# Reading a minibinder interface on a glycosyl transferase

A lone tyrosine stands out among the alanines, glycines and scattered polar residues of this site on a glycosyl transferase family 1 domain-containing protein from Micrococcales. All structures here are computer models, and every effect on binding is predicted from them rather than measured.

Target sequence: MARHAFLVPADLPGPSGGLTYNRRVLAQWRAVGLDVEEVAVPGRWPEASPADRETLTRLASAHRRVLIDGIIASAAPDELAQAAASGTEISVLVHLPLPAESGLSFEDAQRLTASERATVGAGYTVVCTSAWAQADLQARYGLDAVAVAEPGVDPAPLASGSTPARLLFLGAVTPRKNPLSLLQALQGLTALPWTLVIAGPQAQDPDYAAEVRAAAQALPAGRAVVLGPAQGRDLQQLWEQTDLLVLPSVAETYGMVVTEALSRGIPAMVGSGTGAQAALSGDPEGPRDGLSIPGAAVDPEDSHAWSEVLRDWLSDVSLRQTWSTAAQAHRARLRSWTHAAQDLRTAIEW

Starting 93-residue minibinder: MSEEELVEEAREIIRELEEELERRKEEKEFEVEVRGYRAKVRRVSRFYYVLASNEEGNFSLVLLLDEKYRLLYLIALRDGKKIFSQQFLSRLS

Modelled complex:
């Protein structure tokens, strides 16, 4: 058994930002010779069976040092306490607080809050992926110390875009990611030339995904399409043809897709008051170092405001050029996965 | 053993450990015998984790204590399976 193990969920559907983060960091750690084992933990976390919880205890206790994905760790305070008492050194990586996910009943959100509080308040090293997420965890749970290890992004060639301009939503089709409000904002803009692609997993909230598909079909033919997850060559083609990323999430810890857009010179519109706003500008209170913001942050619950900003961008070639130029300038400031992996390793003292 | 008896047993273990915890506070981990349990004590940040196992190895208590040795969390195990747990986290200040 390796001295270091990264416990990750085995059975969660992907792709997702959290799963990608785990995979990319592991790849970098192995590239620099860290002896780390990826341990796939079975179960429908955070709603795991008693048998899956017993498996977690055994897997964690079998290693000297573990990093555990928060979707598992925050759901399993008892199991972590048992492993810690047996001698395991535990760190927890929170990609998204459990109660922040959409579709939770009040009772489930209360239960998951109590469970997560018990985990993150138990003396383990806690790491999250942005300063926004750090502040959020501190406010939720009264934590004194939460380390930050931001995601990386790969360099990419500049996107060519499309004529008419292409908007891209890339992410899970859920109320938290909020693509329905984007479709509502675009309903009044059909006199302007544009196309929209919504690409991502649809299984987490099938009823919501059906609403999104119906709203897209209600637009004139050829305007909007809803696709499943895109990967490999298909994903690269989507990026190449994109002029604007649209991420109207109501909650977002970092928004890795934002920096992926910026690496291609693609500007973004994001939900204000989320971690994606910081990913867009590097500062939730505005740009630092004199760089222009490569897009806009807009209240994700205000589809009229989204419609007005989209109208301005679609109607004004100078504004489109300004945002594109800013996105290209931000490419020099983007963090690599090598830096992200080193930051995480430093935070957990591996 | 009832749930009330498990909590009382945990409190008796802590009471009997307090002098050892204070005397050995610079050690990151140690073992002692208390009330017929072999107790492994481990410090994690400001907390103490205690794994108290009976002689047969078929019954254990996992205790989480704060820096003042107050009980924050109790897990009881029989044959490696959780039979009871209780949080006392509302006592954190």
């Amino acid at each position: 058994m390796a001295r270091h193990a990264f416990l990750v969920p085995a059975d969660l559907p992907g792709p997702s930002g959290g799963l990608t983060y785990n995979r990319r960091v592991l790849a970098q750690w192995r590239a620099v010779g860290l002896d780390v084992e990826e341990v796939a933990v079975p179960g429908r976390w955070p709603e795991a069976s008693p048998a899956d919880r017993e498996t977690l205890t055994r897997l964690a206790s079998a290693h000297r040092r573990v990093l555990i994905d928060g979707i598992i760790a925050s759901a399993a305070p008892d199991e972590l306490a048992q492993a810690a008492a047996s001698g395991t050194e535990i760190s927890v990586l929170v990609h998204l607080p459990l109660p922040a996910e959409s579709g939770l009943s009040f009772e489930d959100a209360q239960r998951l809050t109590a469970s997560e509080r018990a985990t993150v308040g138990a003396g383990y090293t806690v790491v999250c992926t942005s300063a926004w997420a750090q502040a959020d965890l501190q406010a939720r749970y009264g934590l004194d110390a939460v380390a930050v290890a931001e995601p990386g992004v790969d360099p990419a060639p500049l996107a060519s875009g499309s004529t008419p301009a292409r908007l891209l939503f890339l992410g899970a089709v859920t109320p938290r990611k909020n693509p329905l409000s984007l479709l509502q904002a675009l309903q009044g803009l059909t006199a302007l030339p544009w196309t929209l692609v919504i690409a991502g997993p649809q299984a987490q909230d099938p009823d919501y995904a059906a609403e999104v598909r119906a709203a897209a079909q209600a637009l004139p033919a050829g305007r909007a399409v809803v696709l499943g997850p895109a990967q490999g060559r298909d994903l690269q083609q989507l990026w190449e043809q994109t002029d604007l990323l649209v991420l109207p999430s109501v909650a977002e810890t970092y928004g890795m897709v934002v920096t992926e857009a910026l690496s291609r010179g693609i500007p973004a519109m994001v939900g204000s008051g989320t971690g994606a706003q910081a990913a867009l500008s590097g500062d939730p209170e505005g740009p630092r170092d004199g760089l222009s913001i490569p897009g806009a942050a807009v209240d994700p619950e205000d589809s009229h405001a989204w419609s007005e900003v989209l109208r301005d961008w679609l109607s004004d070639v100078s504004l489109r050029q300004t945002w594109s130029t800013a996105a290209q300038a931000h490419r020099a400031r983007l963090r690599s996965w090598t830096h992200a992996a080193q930051d995480l390793r430093t935070a957990i003292e591996w | 053993m009832s749930e009330e008896e498990l909590v009382e047993e945990a409190r008796e273990i802590i009471r009997e450990l307090e002098e050892e915890l204070e005397r050995r506070k610079e050690e990151k981990e140690f073992e002692v015998e208390v009330r017929g349990y072999r107790a492994k004590v481990r410090r994690v940040s400001r907390f103490y984790y205690v794994l108290a196992s009976n002689e047969e190895g078929n019954f254990s208590l996992v205790l989480l204590l704060d820096e003042k040795y107050r009980l924050l969390y109790l897990i009881a195990l029989r044959d490696g399976k959780k039979i009871f747990s209780q949080q006392f986290l509302s006592r954190l200040s």

Mutations are always in the binder. Each design is made from and compared with the reference, meaning the best design so far.

## E to L at position 22, Y to I at 73, L to Y at 77

Q: What do one helix mutation and two in strand 5 do?

A: They are predicted to weaken binding greatly. Binder Y73 lay against target P77 and D78, hydrogen-bonding to the latter, while L77 met target Q82 and E22 had no steady partner. The model finds no reliable placement for this design, and the cause cannot be isolated.

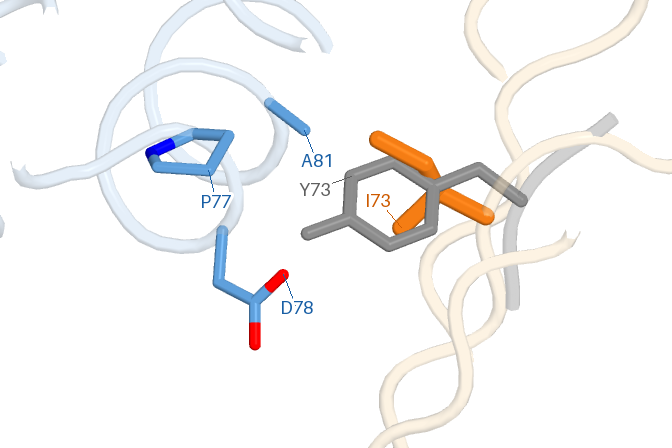
Y to I at position 73 near target P77, D78 and A81, with the old side chain gray, the new orange and target residues blue. Throughout, dashed lines are the polar contacts of just the one model drawn; the description keeps to bonds found in a majority of the models.

## L to V at position 64

Q: Does shortening this strand 4 side chain matter?

A: The modelled interaction gets much stronger, and this becomes the reference. L64 rested on target A122, whereas valine only grazes target A81. Binder V44 now reaches target G123 and Y124, and binder L51 reaches A85, suggesting that less bulk lets the sheet settle closer.

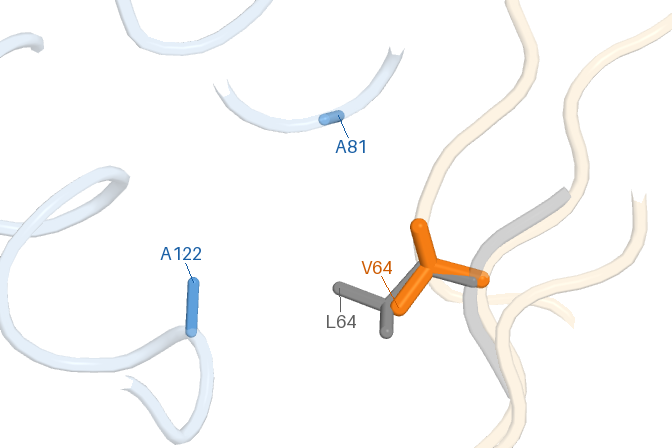
L to V at position 64, with target A81 and A122.

## K to P at position 25, Q to N at 87

Q: How does a loop proline fare alongside a shorter amide in strand 6?

A: The pair is expected to hurt badly. K25 had no lasting contact and Q87 only brushed target A118, so contacts do not explain why the placement becomes uncertain. Proline may strain the binder's backbone.

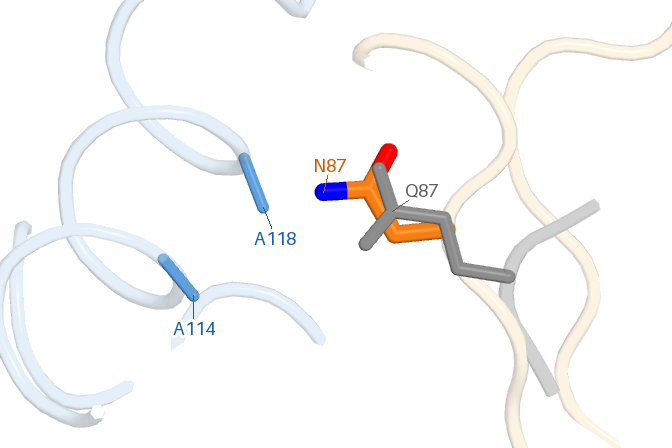
Q to N at position 87, with target A114 and A118.

## V to H at position 62, L to S at 77, S to A at 90

Q: What if two sheet positions turn polar and a loop loses a hydroxyl?

A: By the model, binding is far less likely, and no dependable complex forms. Binder V62 covered target A85 and L77 covered target Q82, while S90 had no steady contact. Losing nonpolar packing is a plausible cause.

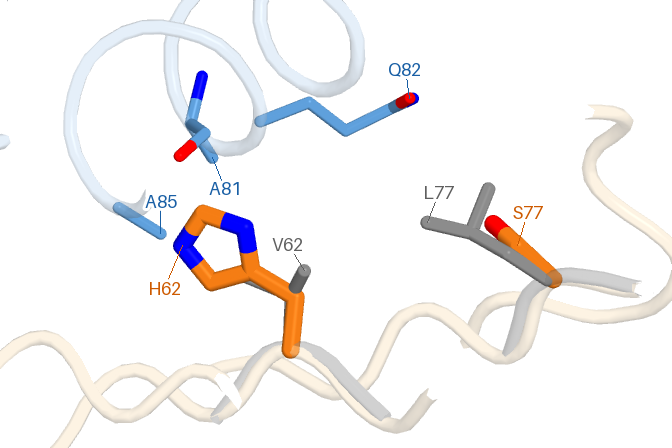
V to H at position 62 and L to S at 77, overlaid on the earlier pose, with target A81, Q82 and A85.

## E to F at position 55

Q: What does an aromatic ring do in this loop?

A: It is predicted to be harmless but no help, so the reference stays. Neither side chain steadily engages the target, and a new contact between binder L92 and target R117 brings no evident advantage.

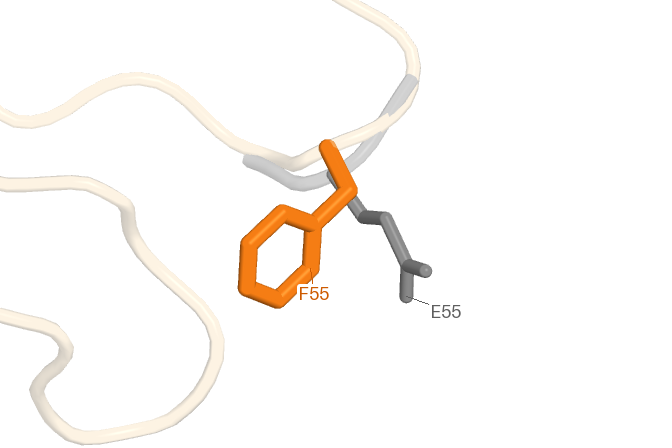
E to F at position 55, with no target residue near enough to draw.

## R to N at position 42, F to Y at 47, Y to N at 49

Q: What follows from these mutations in strands 2 and 3?

A: Predicted binding weakens sharply, with no convincing placement. Binder R42 hydrogen-bonded to the backbone of target A84, and F47 lay over target G121, A122 and G123. Binder Y49 nestled among target A81, A84, A85 and Y124, hydrogen-bonding to Y124 and the A122 backbone. The asparagines are probably too short to substitute.

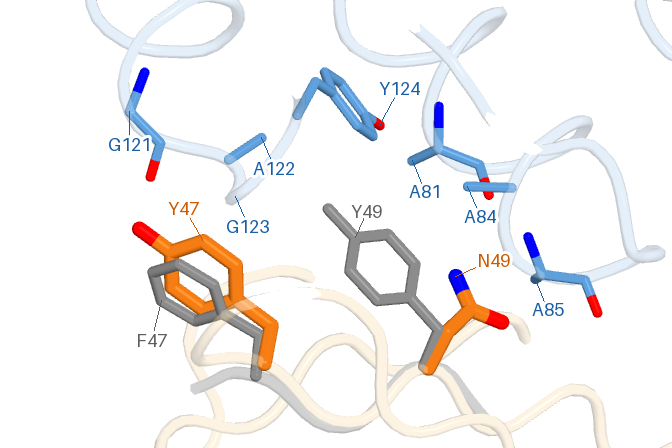
Y to N at position 49 and F to Y at 47, overlaid on the earlier pose, with target A81, A84, A85 and G121 through Y124.

## K to T at position 82

Q: What happens when strand 6 gives up this positive charge?

A: The modelled interaction is about as strong, and the reference keeps lysine. Packing and a salt bridge with target D78 give way to a hydrogen bond with target Q82, while binder F47 leaves target G121. Gain and losses may roughly cancel.

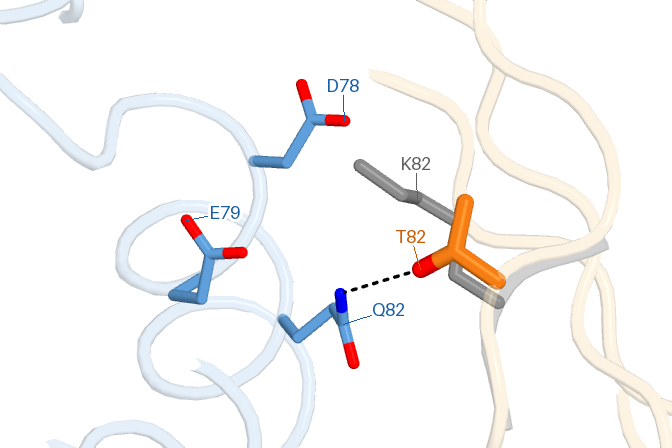
K to T at position 82, with target D78, E79 and Q82.

## E to K at position 12, Y to V at 73

Q: How does a helix charge reversal combine with a smaller strand 5 residue?

A: Together they are predicted to strengthen binding, and both enter the reference. Position 12 has no steady contact either way. Y73 touched target P77 and hydrogen-bonded to D78, which valine merely skims. Binder F47 loses target G121, but K40 gains a hydrogen bond to the target's S86 backbone and K82 a salt bridge to target E79, which may outweigh the losses.

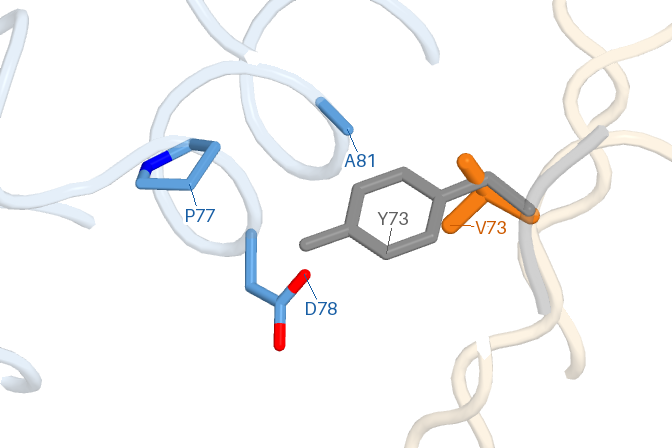
Y to V at position 73, with target P77, D78 and A81.

## Y to Q at position 49

Q: How does an amide compare with the phenol in strand 3?

A: It is predicted to be very harmful, leaving no trustworthy complex. Glutamine can hydrogen-bond, but presumably cannot fill the space among target A81, A84 and A85 while also reaching A122 and Y124, as tyrosine did.

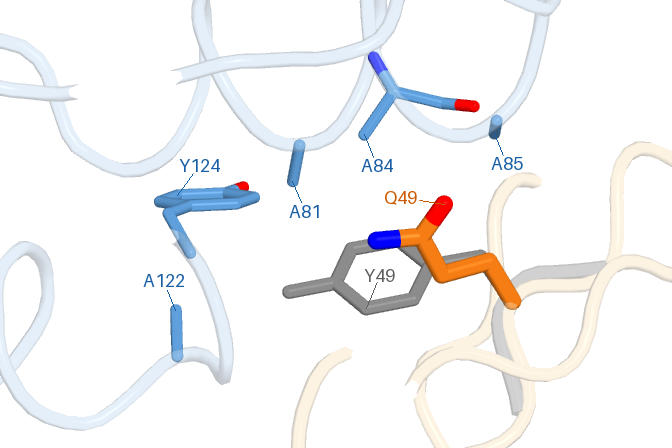
Y to Q at position 49, overlaid on the earlier pose, with target A81, A84, A85, A122 and Y124.

## F to M at position 47, Y to W at 49, L to F at 51

Q: What comes of different hydrophobic shapes along strand 3?

A: The modelled interaction gets much weaker and its geometry uncertain. Binder F47 covered target A122 and G123, Y49 sat beside target Y124, and L51 met target A85 and S86. Larger rings may crowd this surface, though no single mutation can be blamed.

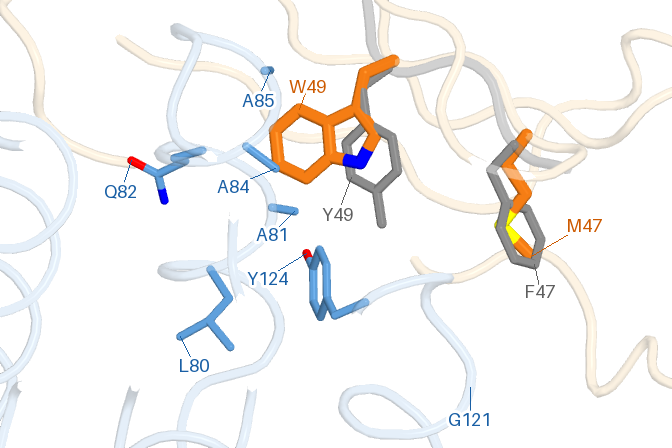
Y to W at position 49 and F to M at 47, overlaid on the earlier pose, with target residues including A81, A85, G121 and Y124.

## L to I at position 51, I to Q at 75, K to R at 81

Q: How do two conservative mutations and a new strand 5 amide fare?

A: They are expected to hurt greatly, and the model cannot settle on a placement. Binder L51 contacted target A85 and S86, I75 target D78, and K81 target E54. Altered branching or added polarity could spoil this packing.

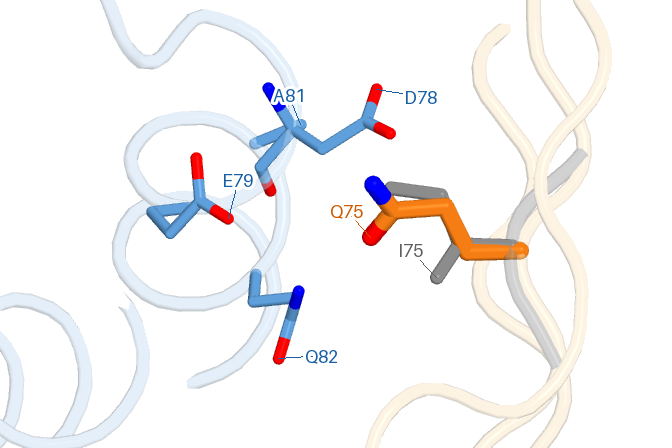
I to Q at position 75, overlaid on the earlier pose, with target D78, E79, A81 and Q82.

## R to F at position 42, K to F at 82

Q: What if two basic residues become aromatic?

A: This design is far less likely to bind, by the model, and lacks a reliable orientation. Binder R42 hydrogen-bonded to the target backbone at A84 and T88, while K82 paired with target D78 and E79. Phenylalanine's side chain can do neither, which may explain the result.

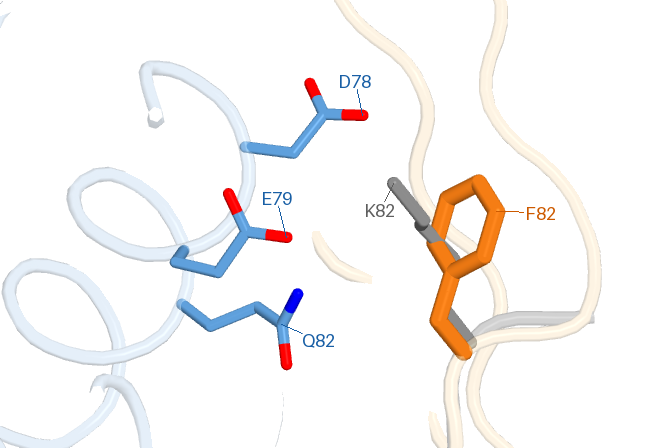
K to F at position 82, overlaid on the earlier pose, with target D78, E79 and Q82.

## K to Q at position 40, R to L at 42, L to F at 77

Q: What do fewer charges on strand 2 and a ring on strand 5 bring?

A: A large loss of binding is predicted, with no credible complex. Binder K40 and R42 hydrogen-bonded to the target backbone at S86 and at A84 and T88, respectively. Leucine cannot replace arginine's bonds, and phenylalanine may fit target Q82 less well than L77 did.

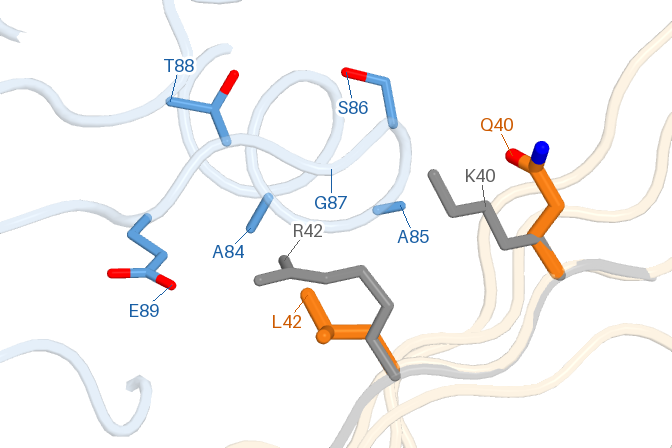
R to L at position 42 and K to Q at 40, overlaid on the earlier pose, with target A84 through E89.

## Y to W at position 49, K to R at 82, S to N at 85

Q: What if three side chains grow within their chemical classes?

A: Modelled binding becomes much weaker, and the placement doubtful. Tryptophan lacks the hydroxyl with which Y49 could bond to target A122 and Y124. The other mutations may disturb binder K82's salt bridges and S85's hydrogen bond to target D78.

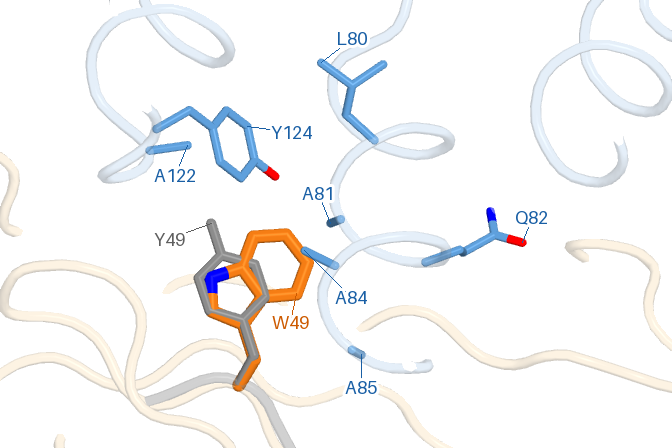
Y to W at position 49, overlaid on the earlier pose, with target residues including A81, A84, A85, A122 and Y124.

## E to L at position 22, L to R at 72, Q to N at 87

Q: How do two previously seen mutations behave with a strand 5 arginine?

A: The combination is expected to help and becomes the reference. Positions 22 and 72 still lack steady contacts. Where Q87 brushed target A118, N87 hydrogen-bonds to target D78. Binder F47 regains target G121 and L89 meets target A118 and A122, although K82 loses its packing against D78. The new bond may contribute, but its effect is not isolated.

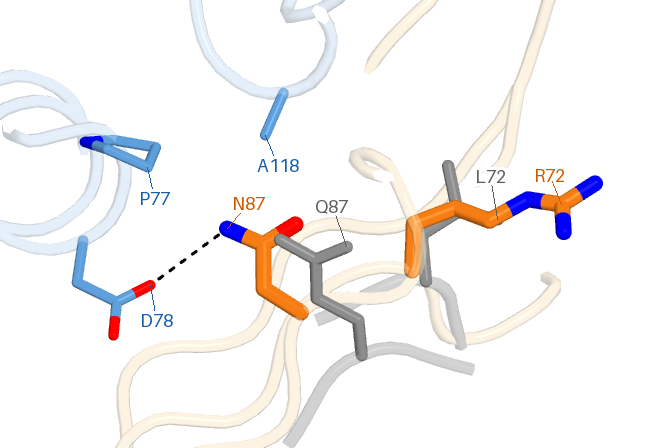
Q to N at position 87 and L to R at 72, with target P77, D78 and A118.

## What this target wants

This last reference is the best design, predicted to bind far better than the start. It carries E to K at position 12, E to L at 22, L to V at 64, L to R at 72, Y to V at 73 and Q to N at 87.

Final sequence: MSEEELVEEARKIIRELEEELLRRKEEKEFEVEVRGYRAKVRRVSRFYYVLASNEEGNFSLVLVLDEKYRLRVLIALRDGKKIFSQNFLSRLS

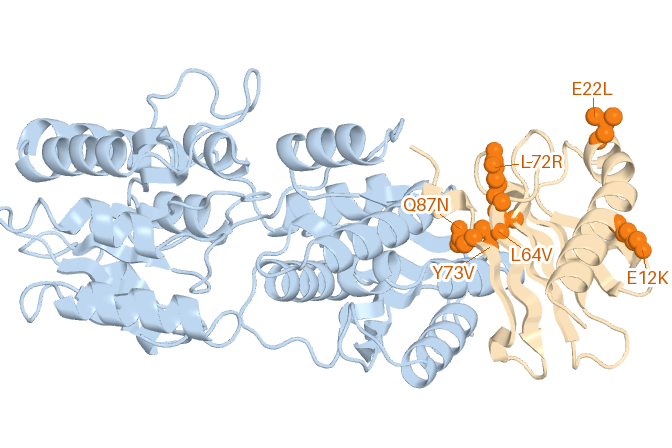
The final complex, with the target pale blue, the binder pale orange and side chains that differ from the start as orange spheres.

The predictions favor tyrosine at binder position 49, combining packing on the target's alanines with hydrogen bonds to A122 and Y124. Around it they favor the binder's nonpolar V44, F47, L51, V62, I75 and L77, with valine rather than leucine at 64.

The favored polar contacts come from binder R42, reaching exposed target backbone, and from K82, S85 and N87 around acidic target D78, although threonine is tolerated at 82.

The clearest thing to avoid, by the model, is glutamine at 49. Replacing R42 or making the nonpolar face bulkier or more polar also looks unfavorable, but that evidence comes only from combined mutations.